# Pairing a minibinder with the strand edge of a DUF6894 domain

An exposed β-strand edge poses a two-part chemical problem. Its backbone needs hydrogen-bond partners in the right register, and the side chains around it need neighbours of suitable size and polarity. The target here, a DUF6894 domain-containing protein from Lichenibacterium, presents such a strand beside a helix bearing nonpolar residues and an arginine. All structures and binding effects below are predicted by computation, not measured in a laboratory.

Target sequence: MPRYFFHRTDGDFDPDREGTELPNLNAARLEAIRYAAETVKDSPDQIWSSTPFRIEVSDDTGMLLSTVIILEIEAPAARGLRGSQVPDFAGR

Starting binder: SNYPFSITIPGKIDDGNGTLIFIAEVLELTDNVELVDLDGEIDGDIVTLYLTLRDADGNEEEYEVPFPVDASDDEISELINDAVEDFLQ

The two are predicted to dock like this:
Amino acid sequence: MPRYFFHRTDGDFDPDREGTELPNLNAARLEAIRYAAETVKDSPDQIWSSTPFRIEVSDDTGMLLSTVIILEIEAPAARGLRGSQVPDFAGR
Amino acid sequence: SNYPFSITIPGKIDDGNGTLIFIAEVLELTDNVELVDLDGEIDGDIVTLYLTLRDADGNEEEYEVPFPVDASDDEISELINDAVEDFLQ
């Protein structure tokens, strides 16, 4: 089976040196998505406000095949105040 | 594989604290396009994602992808891929 590598960036870069044998690219894509989802579940208070979380999937030649990104957005409860919390500023 | 470059949202999570968390997948099987930036905002019940795409010549374009906060993952992914298709023509 092909071997895929799941490199993690979460402030620091954490390369996967071991890899995982999986039947195909679709299996590797699902594994990366599952890792991202589990990371969100396990770290509800450690939010990626300044450094986005990424999982980069590569093959054994080092070719980048896919990237999974956790994107955090202020929720609807902020109701149009989104721009106001941006360093708004001066021209009030 | 000859799959085109694509960006999809396989998952969206409400953290219960006023934040939405999107899991975005970028399929990177072509050399001719890059996702340079992915960002977003919420205004009322509408989420808008901002995609910045770059072609092989270094031309960048930003796309806005608005959808209701309760849109399904498949609906969001379809809207994003429509923007990617427009860029790739």

The second strand of this 89-residue minibinder runs along the target's strand. Binder G18, L20, F22, A24, V26 and E28 form backbone hydrogen bonds with target A75, I73, L71, I69, T67 and L65, respectively. Each mutant is made from and compared with the best design so far, called the template. Residues belong to the binder unless marked as the target's.

## Mutant 1

What happens with E28→Q, at the end of the second strand, and V69→K, in a loop?

Prediction: The mutant binds more weakly, so the starting design remains the template. Glutamine keeps the backbone bond to target L65 and packs against that residue, but gives up glutamate's hydrogen bond to target T67 and contact with target L64. Farther along, I13 and I23 lose touch with target V40 and A36, respectively. Position 69 has no steady contact either way, and which edit costs more is unclear.

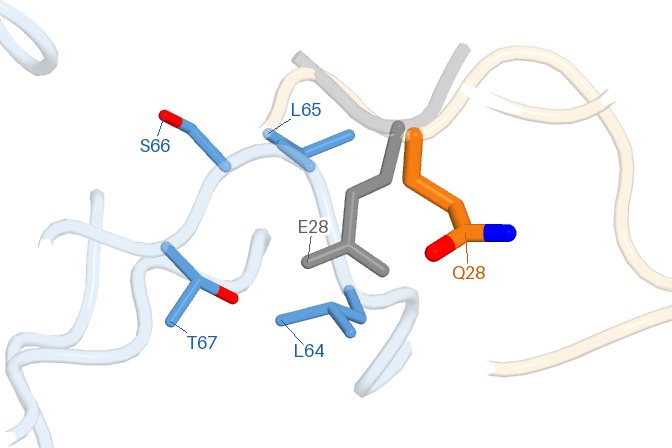
E28→Q beside target L64 to T67, with the old side chain gray, the new one orange and target residues blue. Here and below, any dashes link polar atoms that lie close in one sampled model; some don't hold up in repeat predictions, and the text doesn't count them.

## Mutant 2

How does the binder fare with P10→V in the first strand and E61→K in the fifth?

Prediction: It comes out ahead, and both edits enter the template. Valine rests on target I33, as proline does, while position 61 makes no lasting contact. The contacts do not explain the gain, though valine generally suits a strand better than proline, which lacks a backbone NH.

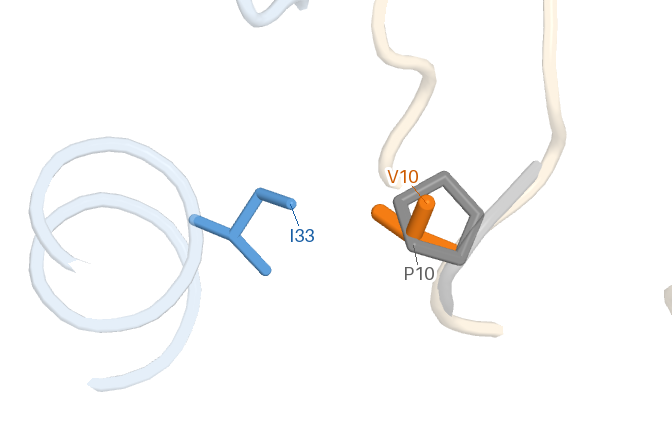
P10→V beside target I33.

## Mutant 3

What follows from A24→I and E25→D, neighbours in the second strand?

Prediction: The pair is expected to help, and both edits are carried forward. Isoleucine keeps the backbone bond to target I69 and reaches target L71, which alanine does not. Aspartate preserves the salt bridge to target R29 and also settles against target I33. A larger nonpolar group and a shorter acid plausibly fit more closely, although their contributions cannot be separated.

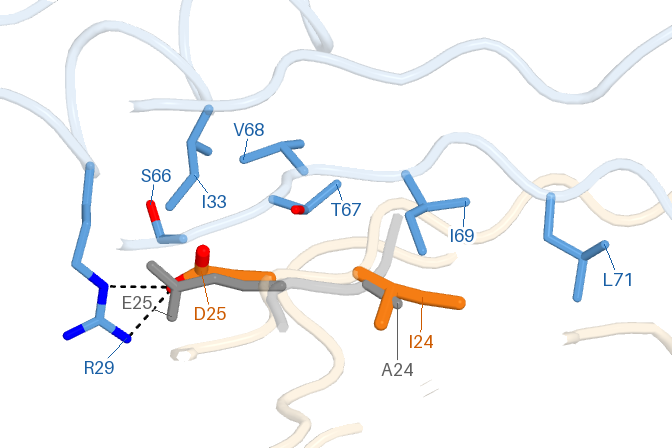
A24→I and E25→D with target R29, I33, I69 and L71.

## Mutant 4

What is the effect of P4→D, in the opening loop, with E28→H?

Prediction: The mutant binds more tightly and becomes the template, with both edits. Histidine retains glutamate's hydrogen bonds to target L65 and T67 and its contact with target L64. It adds a hydrogen bond to the backbone of target L64 and packs against target L65 and S66. A compact polar ring may suit this spot, but P4→D could contribute despite making no steady contact.

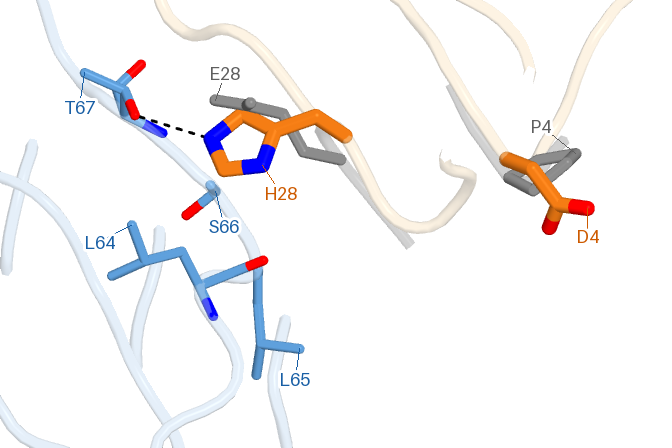
E28→H and P4→D, with target L64 to T67.

## Mutant 5

How do H28→W and the third-strand edit I42→Y compare with the template?

Prediction: They come out behind and are dropped. Tryptophan lies along target L64 to T67, but loses histidine's hydrogen bonds to the backbones of target L64 and T67. Tyrosine touches target I73 without keeping isoleucine's contact with target A75. Either larger ring may fit less well, even though tryptophan touches more of the target.

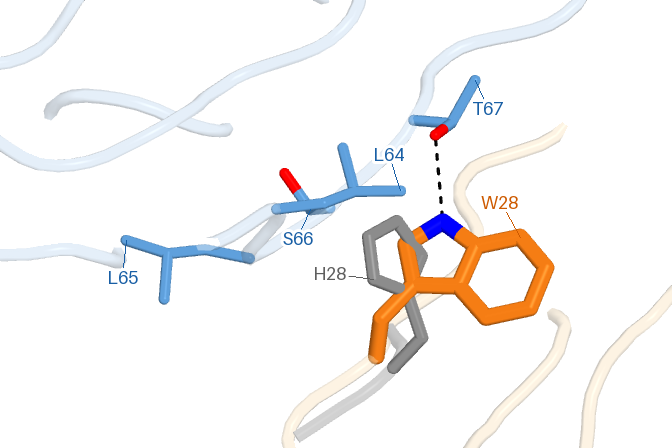
H28→W beside target L64 to T67.

## Mutant 6

What comes of G18→W and T19→V, where a loop enters the second strand?

Prediction: There is a large loss, and the template stays. In the template, G18 bonds to the backbone of target A75 and T19 rests on target E72. The mutant cannot be placed reliably, so its contacts are unknown. Glycine allows backbone angles that tryptophan resists, which could matter in this loop, but valine may share the blame.

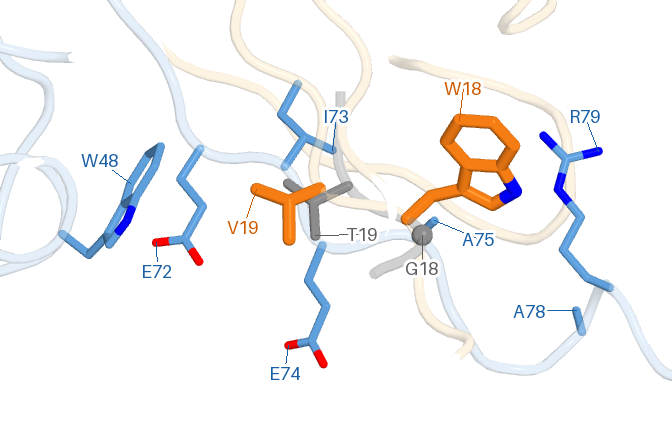
G18→W and T19→V near target E72 to A75.

## Mutant 7

What happens when V10→L accompanies D39→V in the third strand?

Prediction: Binding is much weaker, and neither edit is kept. Leucine still meets target I33, and position 39 only grazes target L71 with either side chain. However, D25 loses its contact with target I33, and I23 loses target A37. The longer leucine may disturb packing against the helix, though an effect of D39→V cannot be excluded.

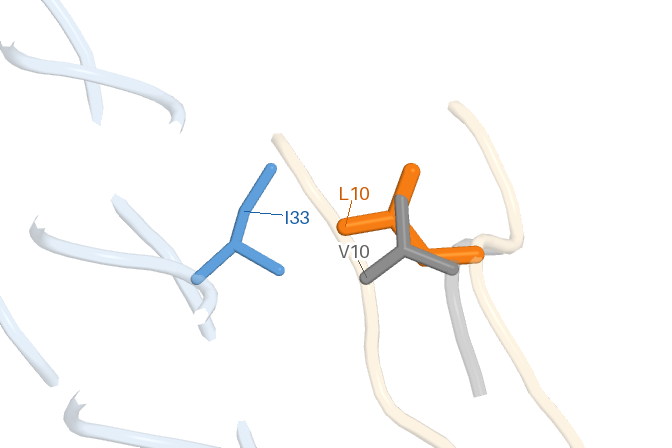
V10→L beside target I33.

## Mutant 8

How does I24→A fare with L29→D, in the loop after the second strand?

Prediction: The pair is expected to hurt, so the template stands. Alanine keeps its backbone bond but no longer reaches target L71. Aspartate abandons leucine's contacts with target L25 and L65, a nonpolar patch that offers a charge little. H28 also loses its bond to target L64. Y3 now touches target L25, apparently without making up the difference.

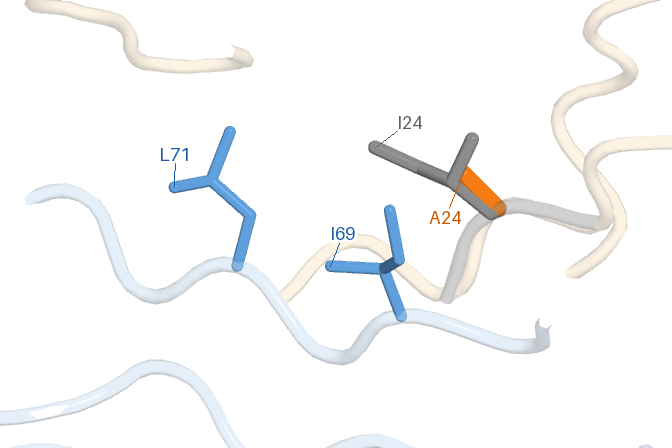
I24→A with target I69 and L71.

## Mutant 9

What do F22→L in the second strand and E41→Y in the third do?

Prediction: Binding is about the same, and the template is retained. Leucine preserves the backbone bond to target L71 while shifting the side-chain contact from target I73 to L71. Tyrosine rests on target P76, whereas glutamate only brushes target I73. Position 22 seems not to need a ring, unless the edits offset each other.

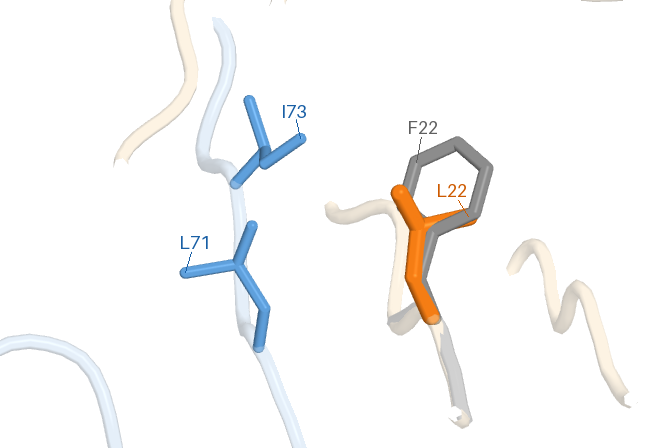
F22→L with target L71 and I73.

## Mutant 10

What results from I21→K in the second strand together with I42→F?

Prediction: The mutant is roughly level with the template and is not adopted. Lysine leaves isoleucine's nonpolar partners, target V40 and W48, for a salt bridge and packing with target E72 and a hydrogen bond to the backbone of target P44. T19 loses touch with target E72, and phenylalanine keeps target A75 but not I73. The new polar contacts may compensate for the lost packing.

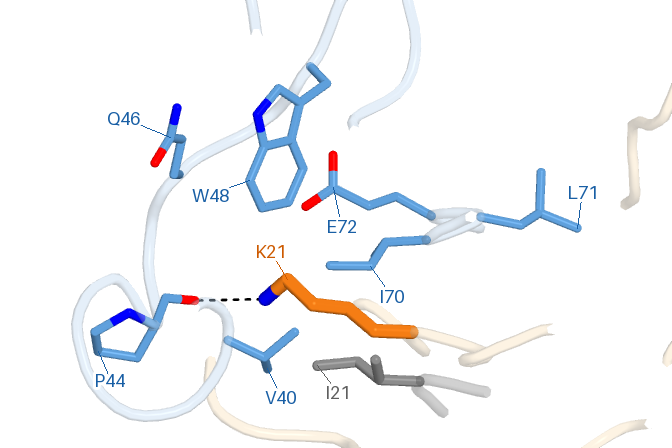
I21→K among target V40, P44, W48 and E72.

## Mutant 11

How does the second strand respond to F22→W and D25→N?

Prediction: The mutant falls far behind and is set aside. Tryptophan makes the same contacts as phenylalanine. Neutral asparagine replaces the salt bridge with hydrogen bonds to target R29, S66 and the T67 backbone, and leaves target I33. V26 gains a backbone bond to target S66 and H28 packs on target T67, but L27 loses target R29 and H28 loses its bond to target L64. The missing charge is a plausible cause, though tryptophan's bulk may also count.

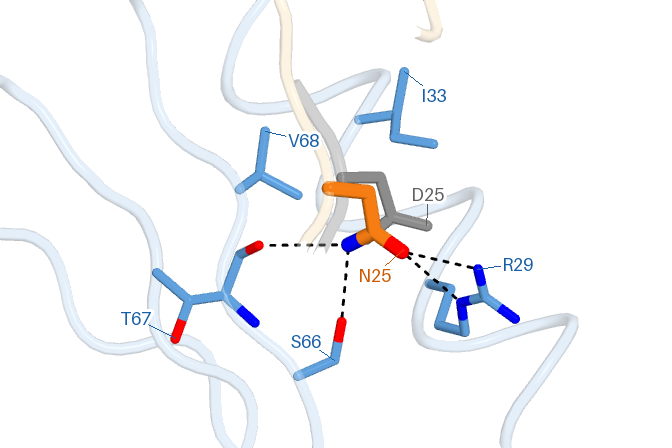
D25→N with target R29, I33, S66 and T67.

## Mutant 12

What happens with L20→M and L27→R, near opposite ends of the second strand?

Prediction: These edits are expected to hurt badly, and both are discarded. Methionine keeps the backbone bond to target I73. Leucine at 27 lies against target R29, whereas arginine merely skims target L65, perhaps because like charges repel. D25 exchanges its contact with target I33 for a hydrogen bond to target S66, and I21 picks up target E72.

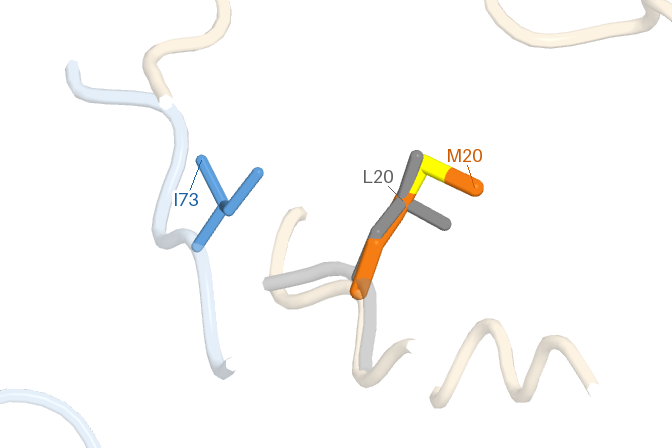
L20→M beside target I73.

## Mutant 13

What is the result of F22→A with L38→M in the third strand?

Prediction: Little changes, and the template stays. Alanine holds the backbone bond to target L71 but loses target I73, and G18 loses its bond to target A75. Methionine keeps leucine's contact with target L71 and extends to target V86. I13, I21 and I24 gain contacts with target V40, E72 and I69, respectively, which may offset the missing ring.

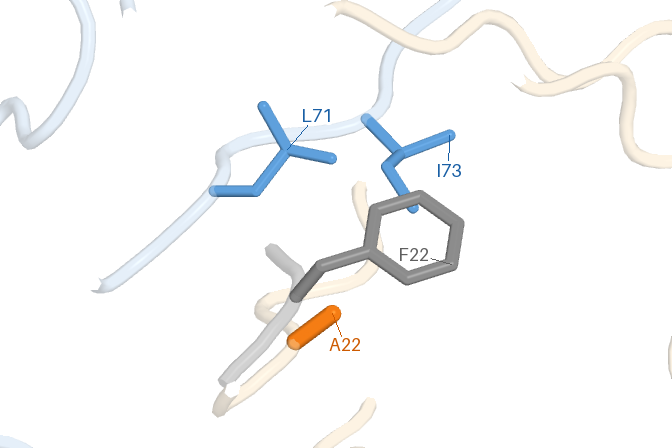
F22→A with target L71 and I73.

## Mutant 14

How do L29→Y and I42→V affect the design?

Prediction: They bring a large loss and are not kept. Valine preserves the contacts with target I73 and A75. Tyrosine finds no steady partner in place of target L25 and L65, and H28 loses its bond to target L64. The contacts point toward position 29, where leucine's shape may matter, though the smaller valine is not tested alone.

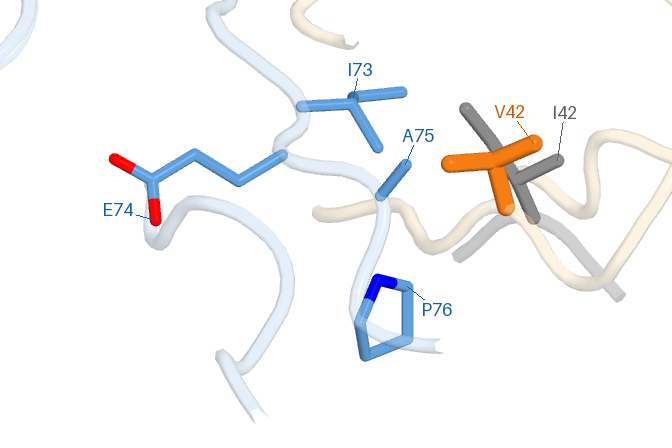
I42→V beside target I73 to P76.

## Mutant 15

What follows when D25→E is combined with L29→E?

Prediction: Weaker binding is expected, leaving the template unchanged. E25 maintains the salt bridge to target R29 but loses target I33. E29 makes no lasting contact, consistent with the nonpolar patch at target L25 and L65 preferring leucine. H28 packs on target T67 but loses its hydrogen bonds to the backbones of target L64 and T67.

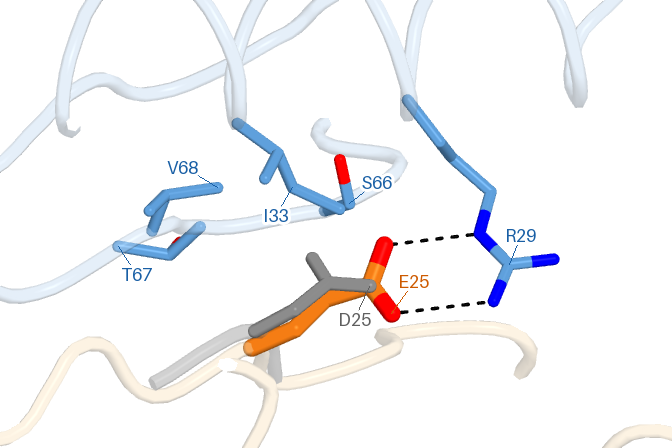
D25→E with target R29, I33 and S66 to V68.

## Mutant 16

Where do L20→V and H28→R leave the binder?

Prediction: It binds about as well as the template, which is kept. Valine retains the backbone bond to target I73, and I21 gains contact with target E72. Arginine keeps only the backbone bond to target L65. The contacts do not explain why shedding histidine's other interactions costs so little. They may be dispensable, or valine may compensate.

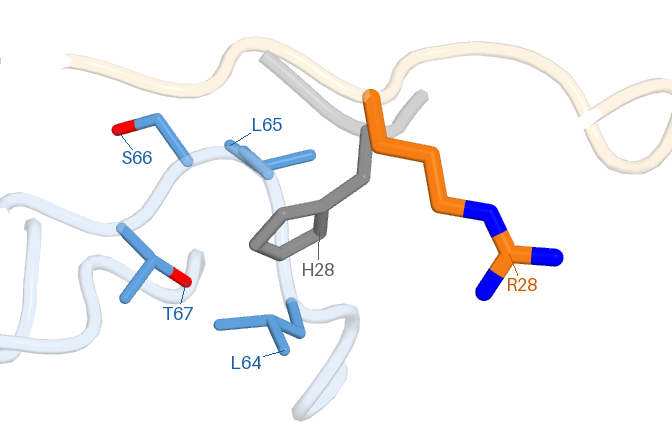
H28→R beside target L64 to T67.

## Mutant 17

What is the outcome of I24→A with H28→P?

Prediction: The mutant comes out far behind and is dropped. No dependable bound structure emerges. In the template, I24 pairs with target I69 and packs on target L71, while H28 pairs with target L65. Mutant 8 carries I24→A and still docks, so suspicion falls on proline, whose ring restricts the backbone and removes a hydrogen-bond donor.

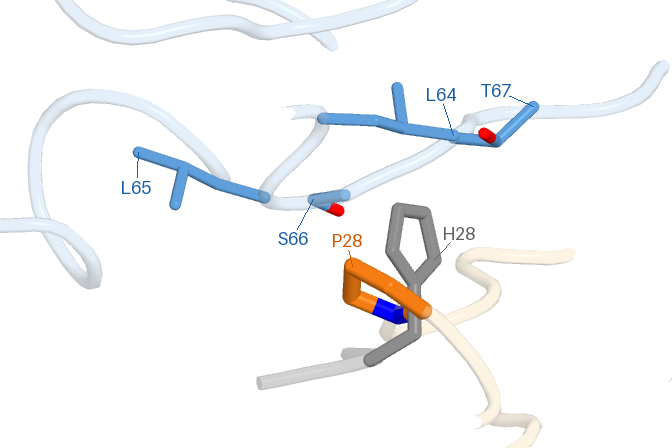
H28→P near target L64 to T67.

## Mutant 18

What do the adjacent second-strand edits V26→N and L27→F bring?

Prediction: The result is a loss, and the template stands. Asparagine keeps the backbone bond to target T67, though it generally favors strands less than valine does. Phenylalanine stays on target R29 and reaches target L25, which L29 no longer touches, so the ring may displace a useful contact. D25 gains a hydrogen bond to target S66.

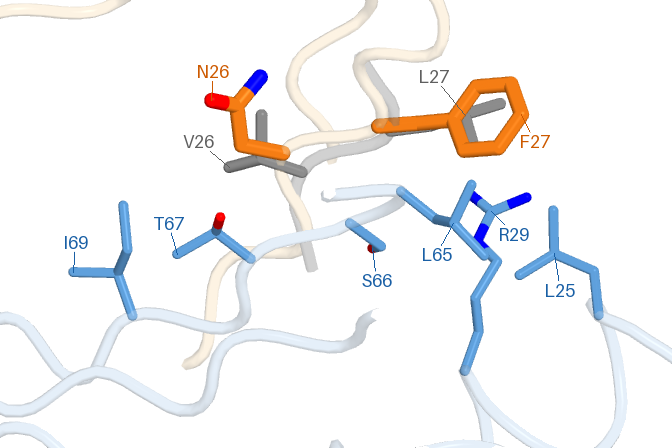
V26→N and L27→F with target L25, R29, L65 and T67.

## What this target wants

The best design is mutant 4, which carries P4→D, P10→V, A24→I, E25→D, E28→H and E61→K. It comes out far ahead of the starting binder in the prediction, with a confidently modelled interface.

Final binder: SNYDFSITIVGKIDDGNGTLIFIIDVLHLTDNVELVDLDGEIDGDIVTLYLTLRDADGNEKEYEVPFPVDASDDEISELINDAVEDFLQ

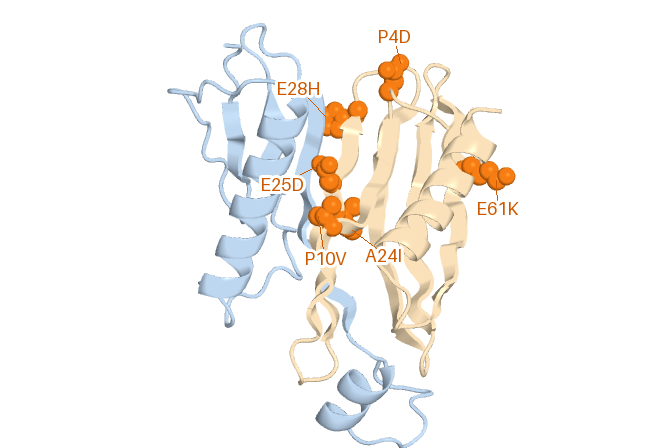
The final complex, with the target pale blue, the binder pale orange and side chains that differ from the start as orange spheres.

The predictions favor an unbroken backbone pairing along the target's strand from L65 to I73, with glycine at binder position 18 leading into it. Against the target's helix, they favor valine at 10 on target I33, a short acid at 25 for target R29, and leucine at 27 beside that arginine. Isoleucine at 24 covers target L71, and leucine at 29 meets target L25 and L65. Every mutant that replaces L29 loses this contact and is predicted to bind more weakly.

Histidine is favored at 28, although an arginine mutant holds level. Position 22 tolerates smaller nonpolar residues, and 21 accepts either isoleucine toward target V40 and W48 or lysine toward target E72. I23, L38 and I42 supply further nonpolar packing.

Because the edits come in pairs, each warning is an inference. The predictions argue against proline in the pairing strand, bulk at 18, a larger side chain at 10, a neutral residue at 25, a positive charge at 27, and an acid or tyrosine at 29.